# Nanobody variants against a Pseudomonas DUF1795 domain-containing protein

The target is a DUF1795 domain-containing protein from Pseudomonas.

Target sequence: MSDNDRLKSRITFKSSEFFTFPETDEHYRATVKLTPSRLIRVTLSDFKASFTTQQVYEIATGLINAVISSFDHNHSKPDKSKVQSAHDHWTALILRHNPFGSHQTSDLLHVVSTGRNFLMEGALLDPEPMVEFGDGEEPIYEFQIRLDGQYVIMSFGWVSWSLRRSEAQWLAEQLWTAVFLATKPKAQINQERAKGVCAI

Starting nanobody, numbered sequentially along the chain: QVQLVETGGGLVQAGGSLRLSCAASGNTFGIFMMGWFRQAPGKQRELVAAIFSGGTTIYADSVKGRFTISRDNTKGSVYLQMNSLKPEDTAVYYCAALQFSGGFNSEDYWGRGTQVTVSS

Folding the sequences together gives this model.
Amino acid sequence: MSDNDRLKSRITFKSSEFFTFPETDEHYRATVKLTPSRLIRVTLSDFKASFTTQQVYEIATGLINAVISSFDHNHSKPDKSKVQSAHDHWTALILRHNPFGSHQTSDLLHVVSTGRNFLMEGALLDPEPMVEFGDGEEPIYEFQIRLDGQYVIMSFGWVSWSLRRSEAQWLAEQLWTAVFLATKPKAQINQERAKGVCAI
Amino acid sequence: QVQLVETGGGLVQAGGSLRLSCAASGNTFGIFMMGWFRQAPGKQRELVAAIFSGGTTIYADSVKGRFTISRDNTKGSVYLQMNSLKPEDTAVYYCAALQFSGGFNSEDYWGRGTQVTVSS
């Protein structure tokens, strides 16, 4: 197998979009990337972290639920049983192609409602940090998704992004796409690349 | 609250084409993803193709390059163009939708299914 053939057969996914800081109208790059280790790397400006498929599934779910909730100022109280049931069904159907067997939903993220607001929070472990840590400890981010009017506020530790609905929806879609691709055999991804355009 | 109706299944020779349609009706606000799943006899139901409300698409590897999912946002209809059909594509095809209604409320909906049979 030539080096060019090996390069063509790499398992990669990368999707980027420019987001906007609402206070300054300055642009920053948002990137979702599937790594060779099947972790999903999220980049928001200078922030970079890697997540498991289970963590990303919950982040993406939180983002899209926040987007939907932002359209109704007289929000219904959350019914976590409905959310869990529907998500588990679709996730189980998508992840049936996962060669690693069934996965449990992460226990690190919890949904907390305060009536008129949407809140999802927890802690996320980055299993493949970009920077080596001295004691072998991995970064744990305090994570939050909440609403502030029409904006979806997403936080990792001390850094927050105010996401427009379209930005949050784009991010959720790329994260779900990355989860799907992370569960695919390598040969299936190479078949998509042979057509010259990877469907996201 | 959402009803999904599939049309376009049937019998076709190998190498042929079919186009499946799925019409969504009722309260369709907040549908995040629609798609097609299939179930062959003795096998588990599997994803064939899905399309997100923002336009992103996902395909199973076995159909990539032969099948195309698309959506008509004005009608709320989803289509699956199936080209270069093989006997292995024989299955009942189900339309499905995942809807979020805010406040962490979500529901999935399923059509009754339509038979696709590909003969040699």

All structures and outcomes come from a structure prediction model rather than from measurement, and real binding may differ.

## The CDR loops and the target's helices

The variant M33I/T57P/S106A is expected to be a weaker binder than the starting design. In that design, binder M33 in CDR1 lies against target W90, I94 and W176, while T57 in CDR2 has no lasting contact and S106 in CDR3 only grazes the target. The variant cannot be placed reliably, so its contacts are unknown. Branched isoleucine may fit the tryptophans less well than flexible methionine, or proline may distort CDR2, but the effects cannot be separated.

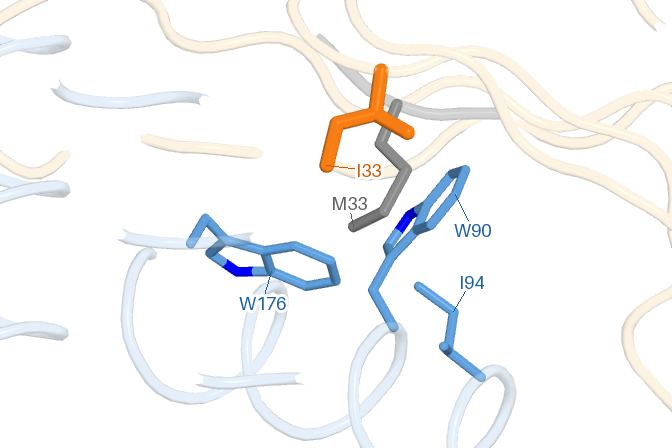
M33I near target W90, I94 and W176, with the old side chain in gray, the new one in orange and target residues in blue. The close-ups each come from a single predicted structure, whose polar contacts are dashed; the text follows the consensus of the predictions, so the two can differ.

With F52L/T56W/G103W, predicted affinity decreases sharply. Binder F52 in CDR2 originally rests against target E173 and W176, and binder T56 hydrogen-bonds to target E173 and Q174. In CDR3, the backbone of G103 bonds to target S69. The replacements remove an aromatic ring and a hydroxyl and introduce two bulky tryptophans. Any of these could be responsible, and the variant has no dependable binding position to examine.

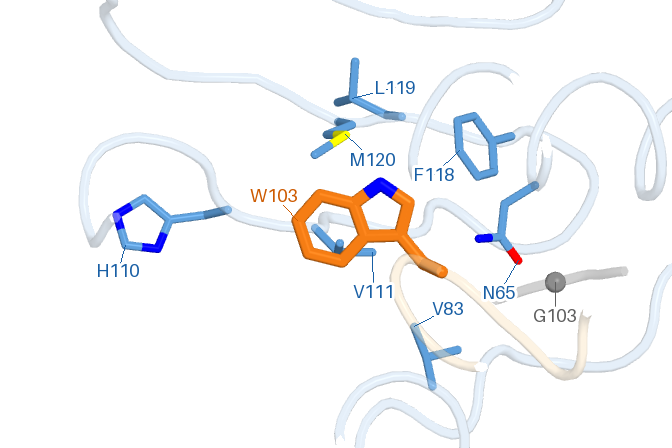
G103W laid onto the earlier design's pose, near target N65, V83, V111, F118 and M120.

F100Y alone gives a large decrease in predicted affinity. Binder F100 in CDR3 contacts target I64, N65 and H87, and tyrosine adds only a hydroxyl to that ring. The model no longer settles on an arrangement for the complex. One inference is that the starting geometry offers the hydroxyl too little room or no hydrogen-bonding partner.

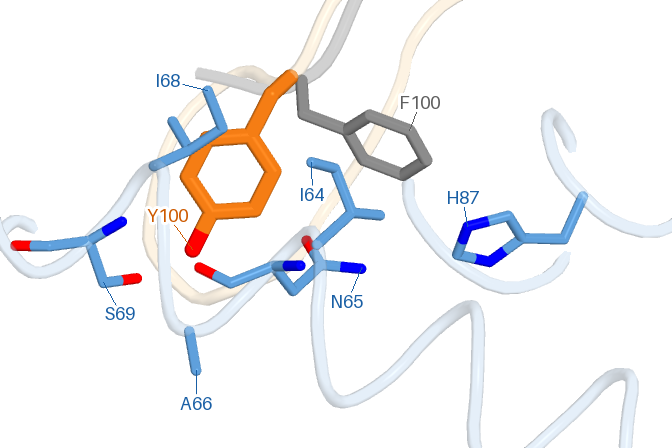
F100Y laid onto the earlier design's pose, near target I64, N65, I68 and H87.

The F32L variant is expected to bind much more weakly. Binder F32 in CDR1 bridges two target helices, touching I64 on one and E173 and W176 on the other. Leucine is still hydrophobic but is smaller and lacks a flat face, so it probably cannot fill the same space. Its actual contacts are unknown because the placement of the binder becomes uncertain.

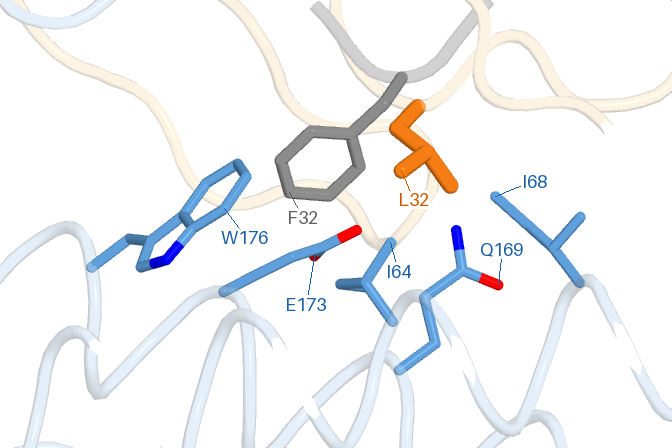
F32L with target I64, I68, Q169, E173 and W176.

Predicted affinity also decreases steeply for T57H/F100Y/S106T, which yields no trustworthy model of the complex. Binder T57 and S106 contribute little direct contact, whereas F100 sits against target I64, N65 and H87. The tyrosine could account for the result, as it does comparable harm alone. The other two replacements evidently do not compensate.

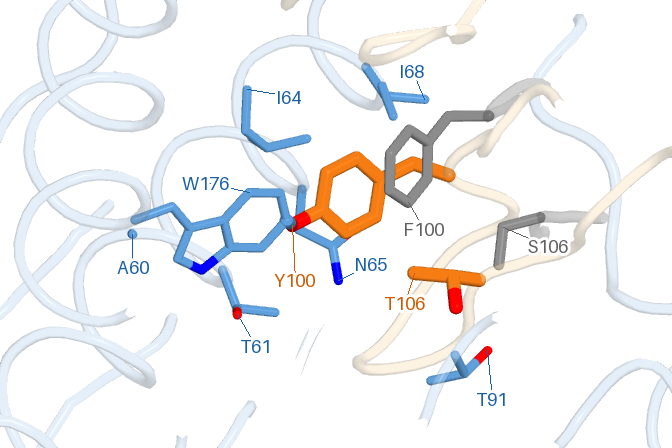
F100Y and S106T, with target residues including T61, I64, N65, I68 and W176.

G103L is expected to make a far weaker binder. Glycine at this binder position bonds to target S69 through its backbone, takes little space and allows tight turns. With leucine, the binding position is unresolved. Together with the tryptophan-containing variant, this suggests that the starting CDR3 conformation has no room here for a large hydrophobic side chain.

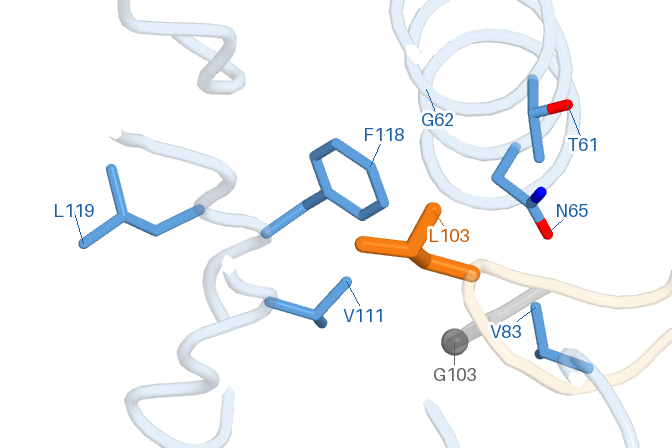
G103L laid onto the earlier design's pose, near target T61, G62, N65, V83, V111 and F118.

On its own, F52L decreases predicted affinity substantially. The binder's ring against target E173 and W176 gives way to a smaller aliphatic group, and the model cannot place the variant with confidence. A broad aromatic face probably suits the target tryptophan better. This replacement could by itself explain the result for F52L/T56W/G103W.

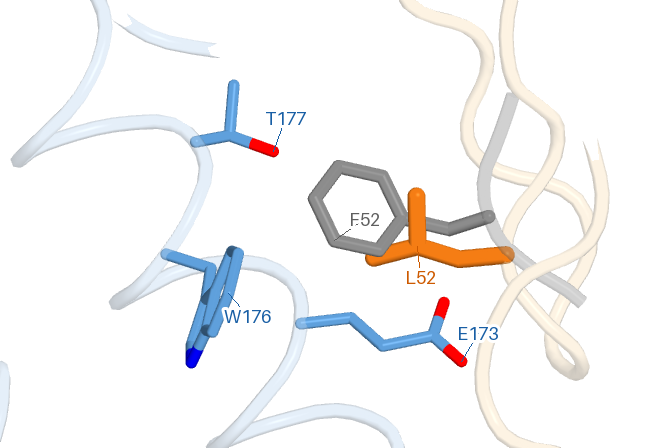
F52L with target E173, W176 and T177.

For G35N/T57V/F100Y, a much weaker binder is expected. Neither G35 at the end of CDR1 nor T57 keeps a contact with the target, so the only direct contacts at stake are those of binder F100 with target I64, N65 and H87. No reliable arrangement emerges, as with the previous tyrosine variants. The starting design remains the running best.

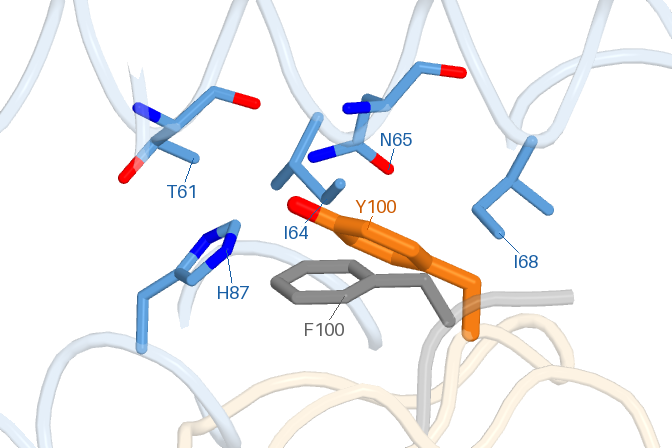
F100Y laid onto the earlier design's pose, near target T61, I64, N65, I68 and H87.

## CDR3, target N65 and the neighboring loop

With F104M, predicted affinity increases. Binder F104 in CDR3 lies among target G62, N65, V83, V111, F118 and M120. Methionine keeps the contact with target V111, reaches T61 and forms a backbone hydrogen bond to N65. Although it touches less of the site, its slimmer, flexible side chain may let the loop settle more comfortably against the helix. This variant becomes the running best.

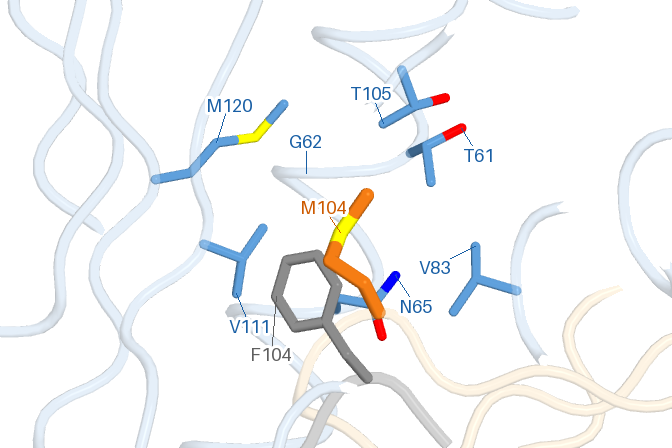
F104M with target T61, G62, N65, V83, V111 and M120.

Adding F100Y/S101W/D108T gives a variant expected to be a stronger binder than the running best. All three positions are in CDR3, and the binder shifts on the target. Binder Y100 keeps the contacts with target T61, I64 and N65 that phenylalanine makes in the running best. Binder S101 only brushes target I68 and H75, whereas W101 lies against K77 and P78 and forms a backbone hydrogen bond to H75. Binder T108 retains the aspartate's contact with target W90, adds a hydrogen bond to it and reaches A86.

Elsewhere, binder F32, L47 and I58 gain contacts with target A172, W90 and T177, respectively, while binder W110 loses target L93. Wider coverage of the target loop and an uncharged neighbor for target W90 are plausible benefits, but no replacement is isolated. Tyrosine at binder position 100 is tolerated here, so its effect appears to depend on the surrounding loop. All three replacements are carried forward.

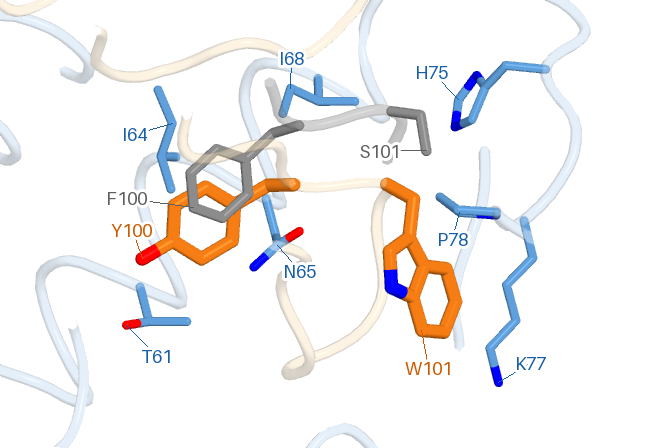
F100Y and S101W with target T61, I64, N65, I68, H75, K77 and P78.

N27S/G103D/N105S increases predicted affinity relative to the running best. Binder D103 preserves the backbone hydrogen bond to target N65 that glycine now makes, and adds a salt bridge to target K77. Binder S105 hydrogen-bonds to the same lysine, where N105 had only a marginal contact with target K80. In CDR1, N27S gives up a faint contact with target S76.

Binder W101 also gains target S76, and binder W110 recovers target L93. Binder L47 loses target W90, and binder E107 loses target P78 and V83. Pairing the lysine with a carboxylate and a hydroxyl is the likeliest source of the gain, though the replacements are tested only together. Position 103 can thus hold a short acidic side chain in this geometry. The variant is the new running best.

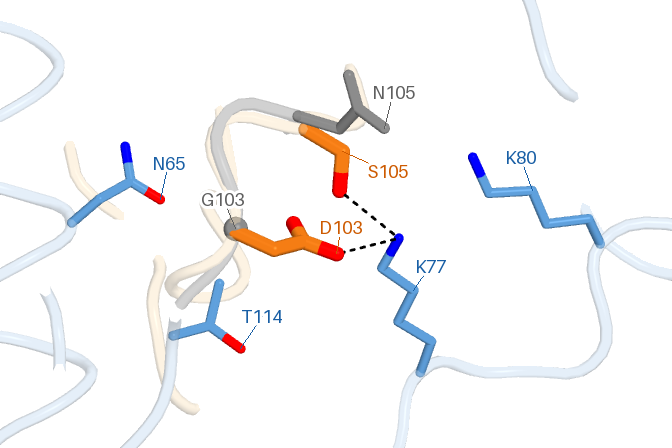
G103D and N105S with target N65, K77, K80 and T114.

## Aromatic positions across the interface

The variant F52N/S106T/Y109H is expected to be a far weaker binder than the running best. Binder N52 still touches target E173 but loses the phenylalanine's contact with W176, and nearby binder T56 loses its hydrogen bonds and packing with target E173. In CDR3, T106 gains a hydrogen bond to target H87, while H109 drops the tyrosine's light contacts with target P78 and V83.

Other gains, including a bond from binder S53 to target E173, do not compensate. In view of F52L, losing the ring at binder position 52 is the most probable cause, though this variant does not isolate it.

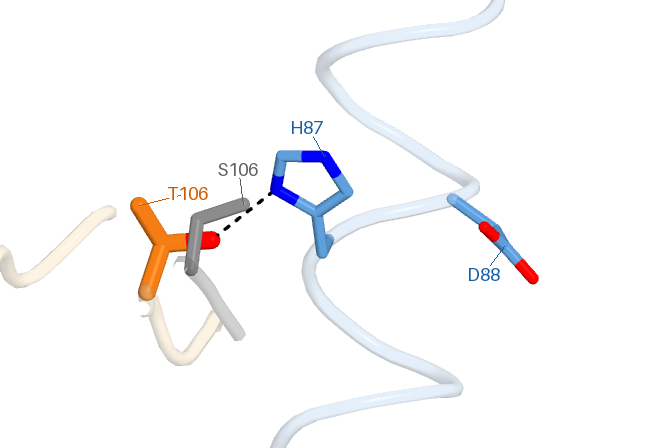
S106T with target H87 and D88.

F29M leaves predicted affinity essentially unchanged. Binder F29 in CDR1 contacts target I68, F71 and H75, and methionine keeps F71 and H75. A long hydrophobic side chain therefore seems adequate here without a ring. The running best keeps F29.

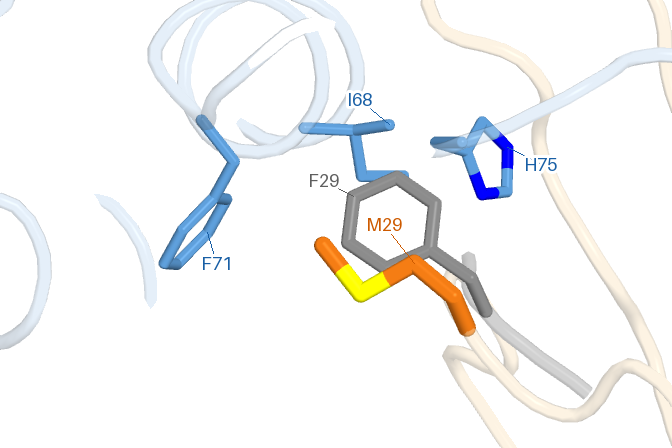
F29M with target I68, F71 and H75.

Y100P causes a large decrease in predicted affinity. Binder Y100 covers target T61, I64 and N65, but proline retains only I64. Binder F29, F32 and M104 also lose their respective contacts with target I68, A172 and G62. Proline is short and restricts the backbone, so it probably both uncovers the helix and disturbs the neighboring loops.

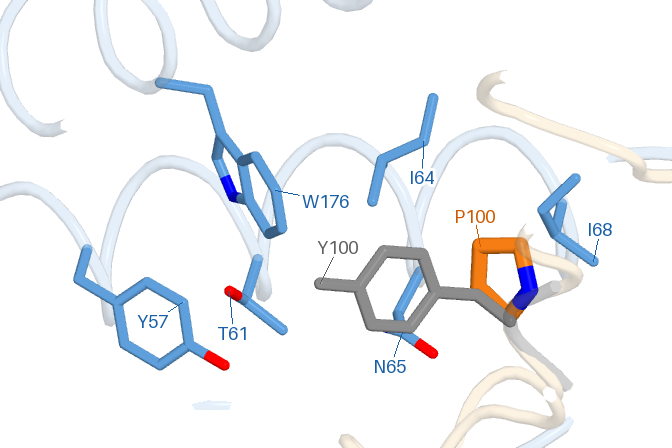
Y100P with target Y57, T61, I64, N65, I68 and W176.

A weaker binder than the running best is expected from F29L/Y100L/Y109F. Binder L29 only skims target H75, losing the phenylalanine's contacts with I68 and F71. Binder L100 touches target I64 and I68 but leaves T61 and N65. Binder F109 loses the tyrosine's slight contacts, and binder F32 loses target A172. Leucine may lack the reach needed at binder positions 29 and 100, but their separate contributions are unknown.

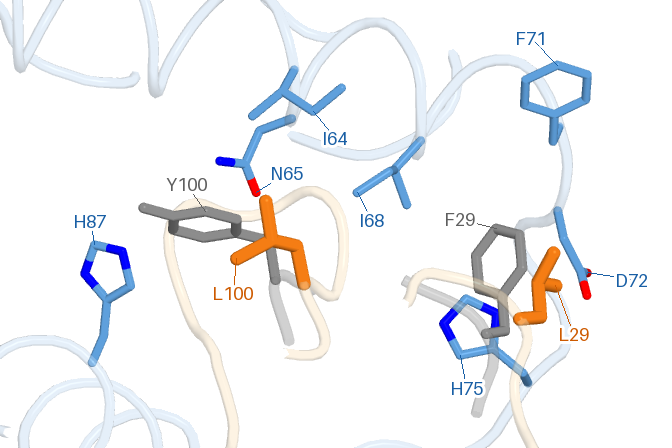
Y100L and F29L, with target residues including I64, N65, I68, F71 and H75.

## The complete interface

The best design overall carries N27S/F100Y/S101W/G103D/F104M/N105S/D108T. Its predicted affinity is far higher than that of the starting design, and its interface is modelled with confidence.

Final sequence: QVQLVETGGGLVQAGGSLRLSCAASGSTFGIFMMGWFRQAPGKQRELVAAIFSGGTTIYADSVKGRFTISRDNTKGSVYLQMNSLKPEDTAVYYCAALQYWGDMSSETYWGRGTQVTVSS

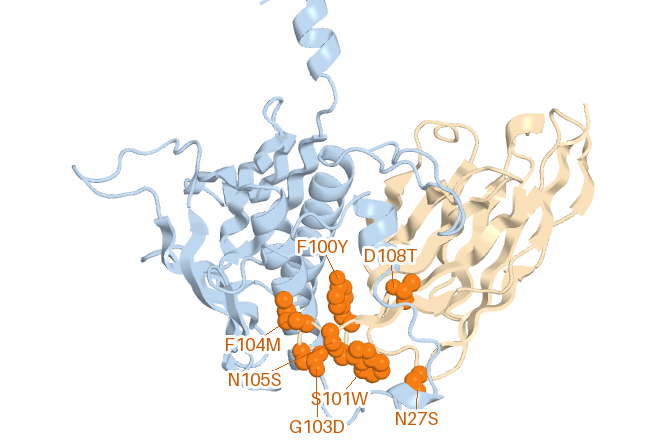
The final complex, with the target in pale blue, the binder in pale orange and side chains that differ from the start as orange spheres.

The predictions favor aromatic rings at binder positions 32 and 52, against target W176 and E173, and at position 100, against target T61, I64 and N65. Tyrosine at 100 is favored only alongside the other CDR3 replacements. Binder position 29 accepts phenylalanine or methionine beside target F71, and position 104 prefers methionine to phenylalanine near target V111.

Around target K77, the favored combination is binder W101 for packing, D103 for a salt bridge and S105 for a hydrogen bond. The best design also surrounds target W90 with binder M33, F37, L98 and T108, and keeps binder T56 bonded to target E173 and Q174. These contributions are not tested individually.

The predictions argue against replacing the rings at binder positions 32 and 52 with smaller side chains, against proline at 100 and, at least in the starting loop, against bulky hydrophobic residues at 103.